The binder covered a largely helical surface of a TfoX C-terminal domain-containing protein from Catenulispora, where glutamates and arginines lay among aliphatic side chains. The target sequence, which may represent a single domain of that protein, was: MSSTETVTLIQNAVNIGPVLTQRLRDVGVTTLDEVRERGAIEVWQLIAHTAEGNECAHMLLALEGALRGQRWTSIPRSERDALLVEVGLKDASELRAPKKR

The binder was a nanobody (VHH) of 123 residues, with this starting sequence: AVQLQASGGGFVQPGGSLRLSCAASGFTFPFYVMGWFRQAPGKEREFVSAITGRNGLAYYADSVKGRFTISRDNSKNTVYLQMNSLRAEDTATYYCAASRLLVLGNLGLYDYWGQGTQVTVSS

A model of the two together, with the target as the first chain:
Amino acid sequence: MSSTETVTLIQNAVNIGPVLTQRLRDVGVTTLDEVRERGAIEVWQLIAHTAEGNECAHMLLALEGALRGQRWTSIPRSERDALLVEVGLKDASELRAPKKR
Amino acid sequence: AVQLQASGGGFVQPGGSLRLSCAASGFTFPFYVMGWFRQAPGKEREFVSAITGRNGLAYYADSVKGRFTISRDNSKNTVYLQMNSLRAEDTATYYCAASRLLVLGNLGLYDYWGQGTQVTVSS
Repeated sequence: MSSTETVTLIQNAVNIGPVLTQRLRDVGVTTLDEVRERGAIEVWQLIAHTAEGNECAHMLLALEGALRGQRWTSIPRSERDALLVEVGLKDASELRAPKKR
Repeated sequence: AVQLQASGGGFVQPGGSLRLSCAASGFTFPFYVMGWFRQAPGKEREFVSAITGRNGLAYYADSVKGRFTISRDNSKNTVYLQMNSLRAEDTATYYCAASRLLVLGNLGLYDYWGQGTQVTVSS
């Protein structure tokens, strides 16, 4: 399996475009395994100051999706929301809203 | 060497209570989501509850909401499941699991699994 024995450069990971690649390089993160080792939230915290609002949230979702090997939009909504609440980008009260059937 | 050791199962009457524990070692416990899953014979393993590492936010399957409470003690590397108002359908082997990802019910994204503990609710 290429992902376990081959270095995956961060620019080649899913969800990671040129801007996010450079922000990660600026803090010494150049491989997907470095993100996996530190954790998505912990890496995101190093670069969160470089963006605001929705862009800041999307950076976190992009990193989480990269570790899952999938587009961030494929992460279940409940897990995307929980991730954003965990870092304070979304209010926990919104997670408890009833869902229509 | 990662270990998750679940305990606290047993026999209980309907309406009774049990408290499960899952002691963890071999990883940086506060960074992990801890989950409880259960599997009855002949059924698929199903999500019960999860608790996040960073803020300790708890999530529950609809079938257990209001009856079960998940908690964690990061100083003891232990996650708990308090099970109240137990019903016959709660009879299962209960497994704890850990993930570095912010995963709730997706079994395939949990990195580590305990051996399980049996809960039997007598009819």

Residues are numbered sequentially along each chain, not by an antibody scheme. All structures and effects on binding described here were inferred by computation, and none was observed experimentally.

In the starting model, the binder's CDR2 loop lay against target Ile41, Glu42, Val85 and Glu86, while CDR3 reached from target Arg38 across Glu64 and Arg68 to Glu79. Each round compared a variant with the parent sequence, meaning the best design up to that point.

## Round 1: positions 53 and 57

The CDR2 substitutions Gly53→Ala and Leu57→Asp were strongly disfavored by the calculation. In the parent, Gly53 had only grazed target Glu86, and Leu57 had rested on target Val85. The variant could not be placed reliably, so its contacts were unknown. Aspartate plausibly suited this site poorly, since it exchanged a hydrophobic contact for negative charge near a glutamate. The parent sequence was kept.

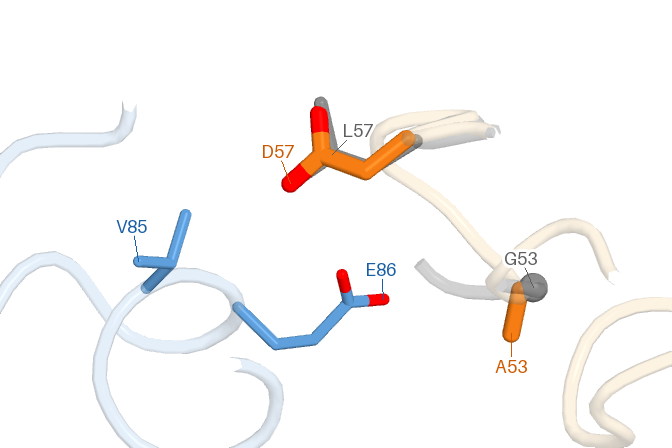
Gly53→Ala and Leu57→Asp laid onto the parent's pose, with old side chains in gray, new ones in orange, and target Val85 and Glu86 in blue. In every panel, a dashed line is a polar contact in that particular model; only those that persist from model to model count as bonds in the text.

## Round 2: positions 54 and 109

The calculation heavily disfavored Arg54→Trp in CDR2 combined with Leu109→Ile in CDR3. Binder Arg54 had formed a salt bridge with target Glu42 and packed against Ile41 and Glu86, while binder Leu109 had leaned on target Arg68. No dependable pose emerged. The rigid indole may not have fitted where a flexible arginine had, although the altered branching at position 109 could also have mattered. Neither substitution was retained.

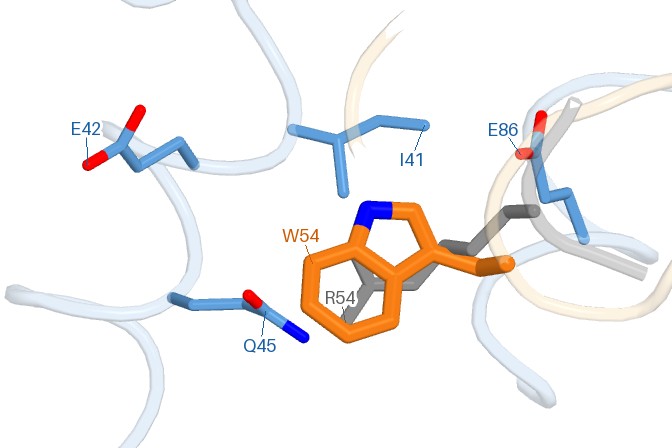
Arg54→Trp beside target Ile41, Glu42, Gln45 and Glu86.

## Round 3: positions 31 and 103

Phe31→Lys in CDR1 and Val103→Thr in CDR3 were together favored by the calculation, and both entered the parent sequence. Binder Val103 had simply packed against target Glu79, whereas Thr103 formed a hydrogen bond with it. Threonine has nearly the shape of valine but offers a hydroxyl to a carboxylate, which made it a plausible source of the gain. Position 31 stayed peripheral, its faint contact shifting from target Glu42 to Arg38, but a contribution from the lysine could not be excluded.

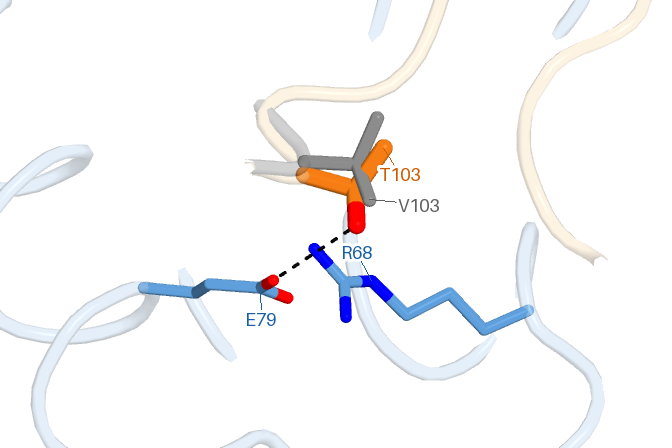
Val103→Thr with target Arg68 and Glu79.

## Round 4: positions 104 and 105

Two adjacent CDR3 substitutions, Leu104→Pro and Gly105→Asp, were disfavored by a wide margin and discarded. Binder Leu104 had met target Glu79 through both packing and a backbone hydrogen bond, and Gly105 had brushed the same residue. The variant had no trustworthy pose, but chemistry suggested two difficulties. Proline lacks an amide hydrogen and constrains the loop, and aspartate would have brought a like charge close to Glu79.

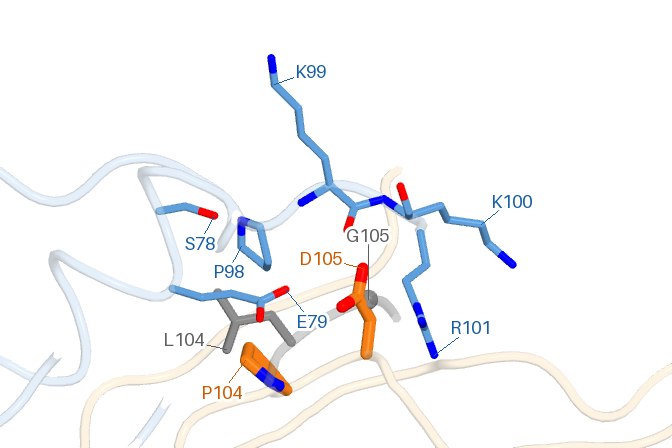
Leu104→Pro and Gly105→Asp near target Ser78, Glu79 and Pro98 to Arg101.

## Round 5: positions 55 and 100

Pairing Asn55→Arg in CDR2 with Arg100→His in CDR3 gave a variant that the calculation favored, and it became the parent sequence. Binder Arg55 kept the packing and backbone hydrogen bond that asparagine had made with target Glu86, but its longer side chain bonded to the backbone of Val85 instead of Glu86. Binder His100 gave up the arginine's hydrogen bonds to the backbone of target Glu37 and Arg38 and settled against Arg36. Elsewhere, binder Lys31 gained a hydrogen bond to the backbone of target Arg38. The benefit could not be assigned to any one of these changes.

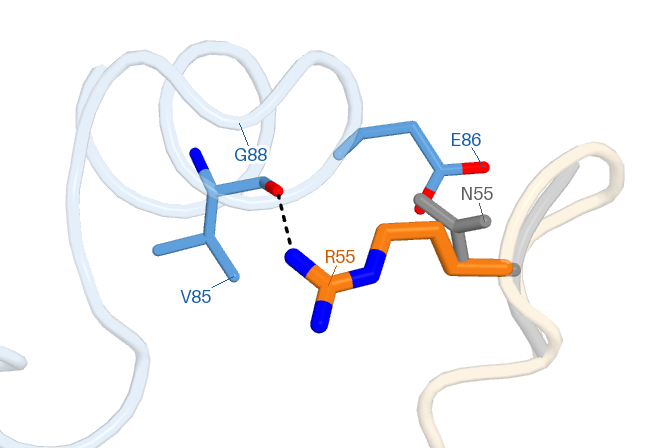
Asn55→Arg alongside target Val85, Glu86 and Gly88.

## Round 6: positions 31 and 102

The reversion Lys31→Phe, made with Leu102→Gly in CDR3, was sharply disfavored, leaving the parent unchanged. Binder Leu102 had packed against target Ala82, Leu83 and Glu86 while its backbone bonded to Glu64 and Arg68. Binder Lys31 had touched target Glu42 and bonded to the Arg38 backbone. No convincing complex was predicted. Glycine probably removed a hydrophobic anchor and loosened the loop, though the loss of the lysine may have added to the cost.

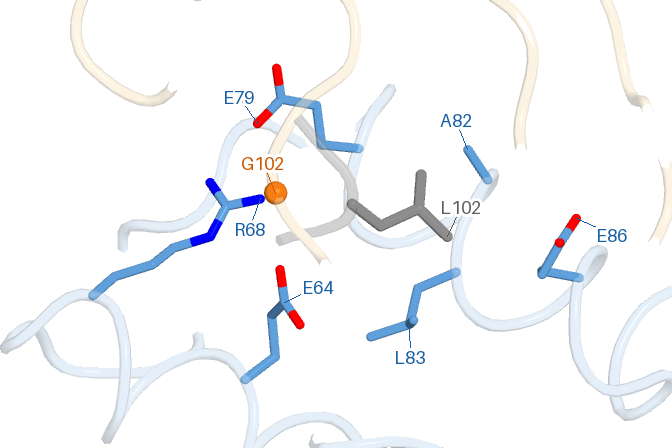
Leu102→Gly laid onto the parent's pose among target Glu64, Arg68, Ala82, Leu83 and Glu86.

## Round 7: positions 52 and 59

Within CDR2, Thr52→Arg and Tyr59→Ile were strongly disfavored by the calculation and were not carried forward. Binder Thr52 had packed against target Glu86 and hydrogen-bonded to it, and Tyr59 had covered target Ala82. The variant's placement was uncertain. Although arginine complements glutamate in charge, it may have been too long for a site fitted to threonine, and isoleucine may have lacked the reach of the aromatic ring.

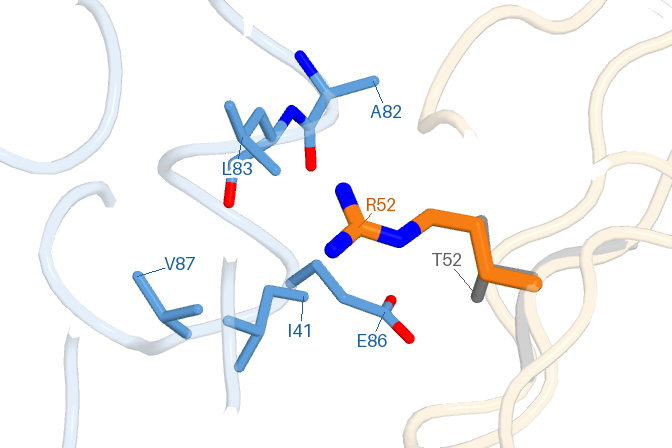
Thr52→Arg superimposed on the parent's pose, with target Ile41, Ala82, Leu83, Glu86 and Val87.

## Round 8: positions 55 and 59

A variant carrying Arg55→Tyr and Tyr59→Arg was heavily disfavored, so the parent sequence stood. The exchange removed the binder arginine that had bonded to the backbone of target Val85 and put a charged group where a ring had lain on target Ala82. It yielded no reliable pose. Because the composition of CDR2 was unchanged, the result suggested that the location of each side chain mattered, beyond the loop's net charge.

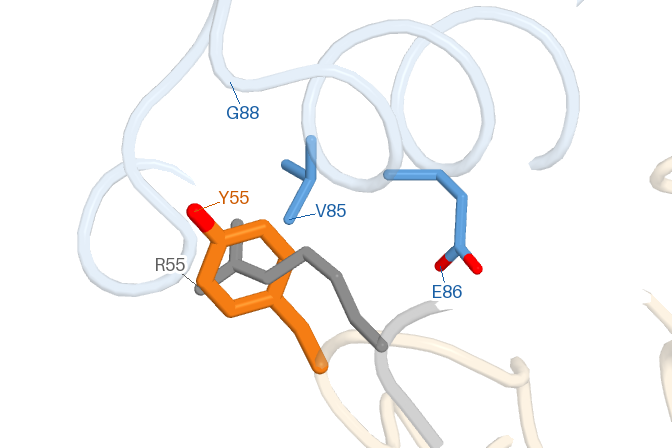
Arg55→Tyr next to target Val85, Glu86 and Gly88.

## Round 9: positions 54 and 57

Arg54→Ile and Leu57→Ile, both in CDR2, were favored by the calculation and adopted into the parent sequence. Binder Arg54 had made a salt bridge with target Glu42 and a hydrogen bond with Gln45. Ile54 lost both, but packed against target Ile41 and preserved the packing and backbone hydrogen bond with Glu86. Binder Ile57 rested on target Val85 as leucine had, while Lys31 lost its bond to the backbone of target Arg38. Compact hydrophobic packing may have been worth more here than polar contacts that compete with water, though neither substitution was tested alone.

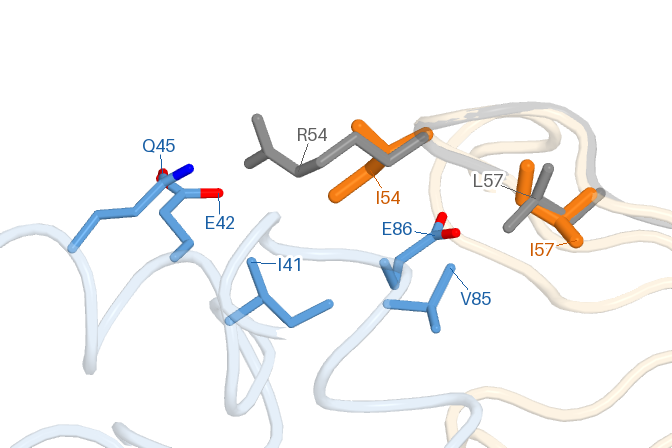
Arg54→Ile and Leu57→Ile with target Ile41, Glu42, Gln45, Val85 and Glu86.

## Round 10: positions 57 and 100

Two reversions, Ile57→Leu and His100→Arg, were disfavored by the calculation, and neither was kept. Binder Leu57 still contacted target Val85. Binder Arg100 left target Arg36 and recovered its hydrogen bonds to the backbone of Edge residues Glu37 and Arg38. These contacts did not readily explain the decline, but they showed that added hydrogen bonds need not improve predicted binding.

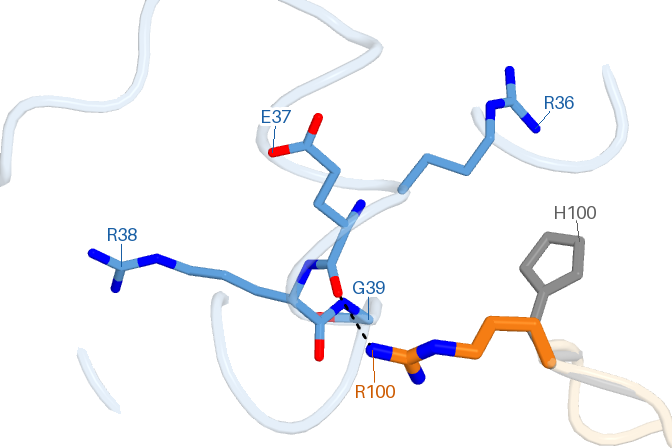
His100→Arg beside target Arg36, Glu37, Arg38 and Gly39.

## Round 11: positions 100 and 105

When His100→Arg was instead paired with Gly105→Ser, the calculation showed no real preference, and the parent was retained. Binder Arg100 again traded packing against target Arg36 for bonds to the Glu37 and Arg38 backbone. Where glycine had skimmed target Glu79, binder Ser105 bonded to the backbone of target Lys99, and binder Leu101 lost contact with target Arg68. Either the serine offset a cost of the arginine, or the decline in round 10 had come mainly from position 57.

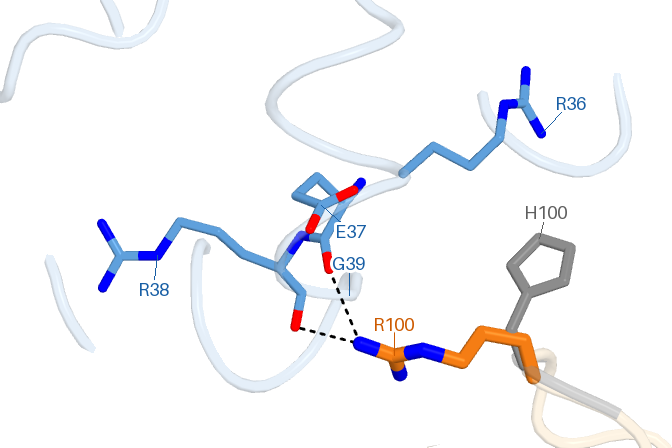
His100→Arg with the target segment from Arg36 to Gly39.

## Round 12: positions 53 and 104

Gly53→Tyr in CDR2 and Leu104→Ile in CDR3 were neither favored nor disfavored, and the parent sequence stayed in place. Binder Tyr53 made a backbone hydrogen bond to target Glu86, which glycine had scarcely touched. Binder Ile104 preserved both the packing and the backbone bond with target Glu79 and also reached Ala82. The extra contacts brought no evident gain. Tolerance of tyrosine did suggest that Asp57, more than the small Ala53, had been the difficulty in round 1.

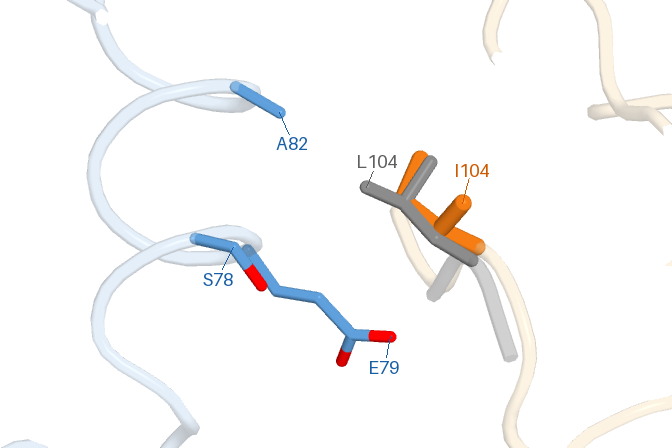
Leu104→Ile near target Ser78, Glu79 and Ala82.

## Round 13: positions 53 and 103

The combination of Gly53→Arg and Thr103→Asp was strongly disfavored and set aside. Binder Gly53 had lain at the fringe of target Glu86, and Thr103 had hydrogen-bonded to target Glu79. The variant could not be positioned with confidence. Replacing the hydroxyl with a carboxylate probably turned that hydrogen bond into repulsion, although an effect of arginine at position 53 remained possible.

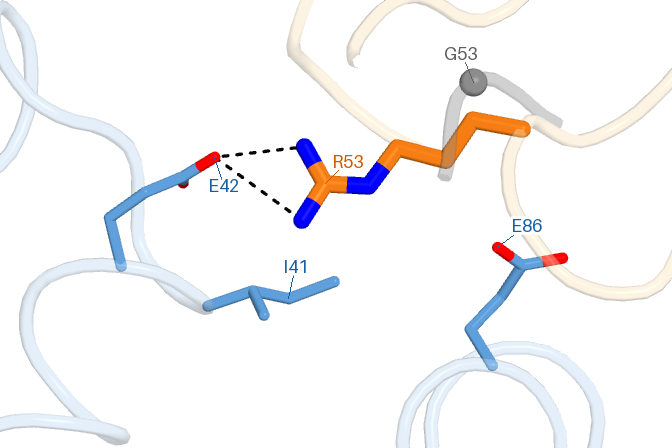
Gly53→Arg with target Ile41, Glu42 and Glu86.

## Round 14: positions 59 and 104

For Tyr59→Leu with Leu104→Lys, the calculation favored the parent by a large margin. Binder Tyr59 had spanned target Ala82 and Leu95, and Leu104 had lain against target Glu79, held by a backbone bond. No credible pose was found, despite the potential attraction between lysine and glutamate. Every replacement of Tyr59 had now fared poorly, which pointed to a need for its ring, though each had come with a second substitution.

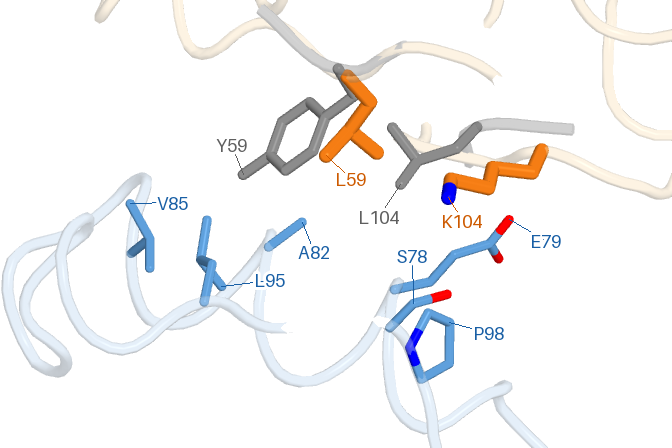
Tyr59→Leu and Leu104→Lys laid onto the parent's pose, with target Glu79, Ala82, Val85 and Leu95.

## Round 15: positions 101 and 102

Leu101→Lys and Leu102→Ala, neighbors in CDR3, were severely disfavored by the calculation and were dropped. Binder Leu101 had nestled against target Glu64, Leu67 and Arg68, and Leu102 against target Ala82, Leu83 and Glu86, so the pair had bridged two helical segments. The variant lacked a well-defined pose. Together with round 6, this suggested that position 102 needed hydrophobic bulk, while lysine at 101 may have been unwelcome beside target Leu67 and Arg68.

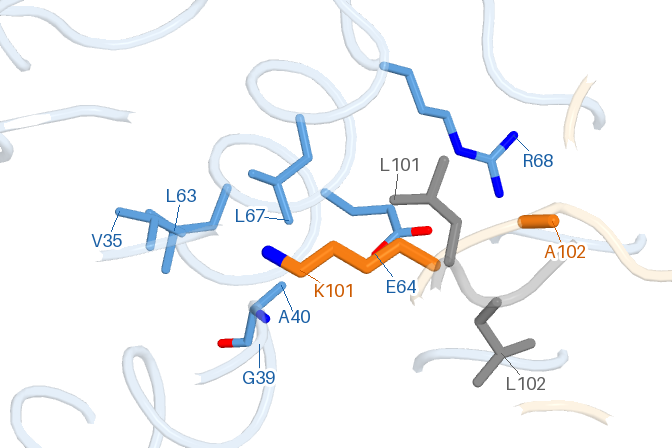
Leu101→Lys and Leu102→Ala overlaid on the parent's pose near target Leu63, Glu64, Leu67 and Arg68.

## Round 16: positions 52 and 103

Introducing Thr52→Lys and Thr103→Ile produced a heavily disfavored variant, and the parent kept both threonines. These binder residues had hydrogen-bonded to target Glu86 and Glu79, respectively, and no secure placement was obtained without them. Isoleucine could not supply the hydroxyl at position 103. At position 52, as in round 7, a long basic side chain appeared to be a poor substitute for a short hydrogen-bond donor.

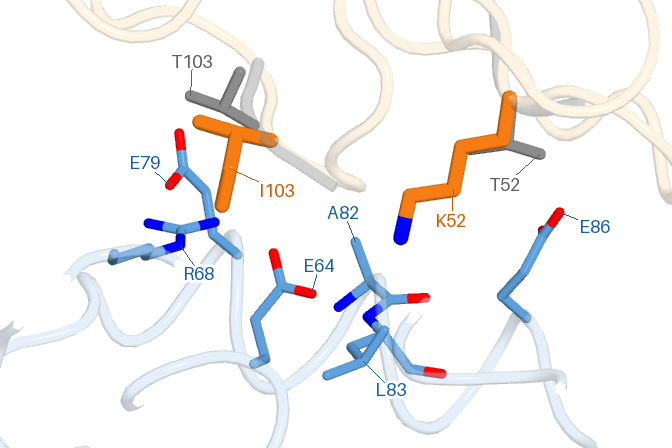
Thr52→Lys and Thr103→Ile laid onto the parent's pose, with target Arg68, Glu79, Ala82 and Glu86.

## Round 17: positions 55 and 106

Arg55→Leu in CDR2 and Asn106→Lys in CDR3 were disfavored by the calculation and were not adopted. Binder Leu55 maintained the packing and backbone bond with target Glu86 but lost the side-chain hydrogen bond to the Val85 backbone. Binder Lys106 lay against target Pro76, whereas asparagine had made only marginal contact with Glu79. The new packing apparently did not make up for the loss of the arginine.

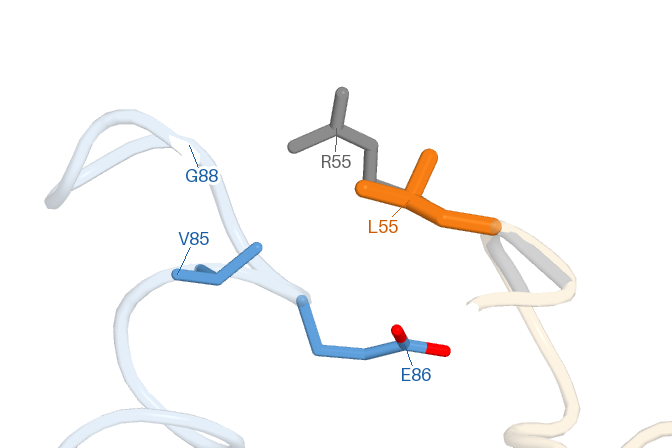
Arg55→Leu beside target Val85, Glu86 and Gly88.

## The resulting design and the target's preferences

The best design overall came from round 9, and the calculation strongly favored it over the start. It carried Phe31→Lys, Arg54→Ile, Asn55→Arg, Leu57→Ile, Arg100→His and Val103→Thr, and its interface was predicted with confidence. Its sequence was: AVQLQASGGGFVQPGGSLRLSCAASGFTFPKYVMGWFRQAPGKEREFVSAITGIRGIAYYADSVKGRFTISRDNSKNTVYLQMNSLRAEDTATYYCAASHLLTLGNLGLYDYWGQGTQVTVSS

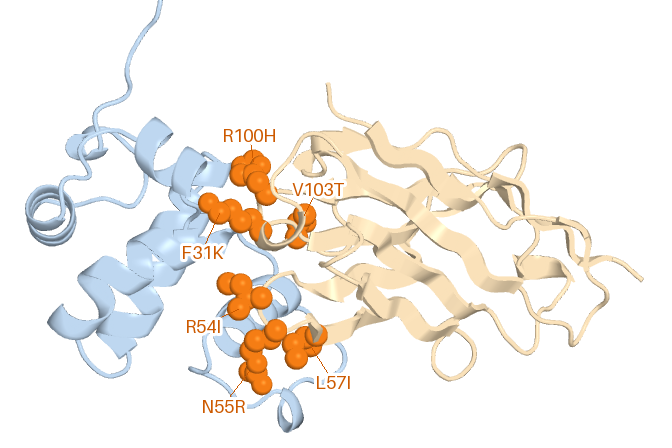
The whole final complex, with the target in pale blue, the binder in pale orange, and side chains that differ from the start as orange spheres.

The predictions favored a binder that gathered CDR2 around target Val85 and Glu86. This meant a short hydroxyl-bearing threonine at position 52, branched hydrophobic residues at 54 and 57 against target Ile41 and Val85, an arginine at 55 to reach the target backbone, and a tyrosine at 59 over target Ala82 and Leu95. In CDR3, they favored leucines at 101 and 102 across the helices, a threonine at 103 to bond with target Glu79, and an aliphatic residue at 104 with its backbone free to do the same. Around this core, binder Lys31 formed a salt bridge with target Glu42, and binder His100 and Leu109 rested on target Arg36 and Arg68.

Since substitutions were always paired, preferences at single positions remained inferences. The calculation disfavored variants that placed aspartate near target Glu79 or Val85, shortened binder Leu102, replaced Tyr59, or introduced tryptophan at 54 or proline at 104. Long basic residues at 52 also fared poorly, so even on this glutamate-rich surface the predictions favored close packing and well-placed hydrogen bonds over positive charge alone.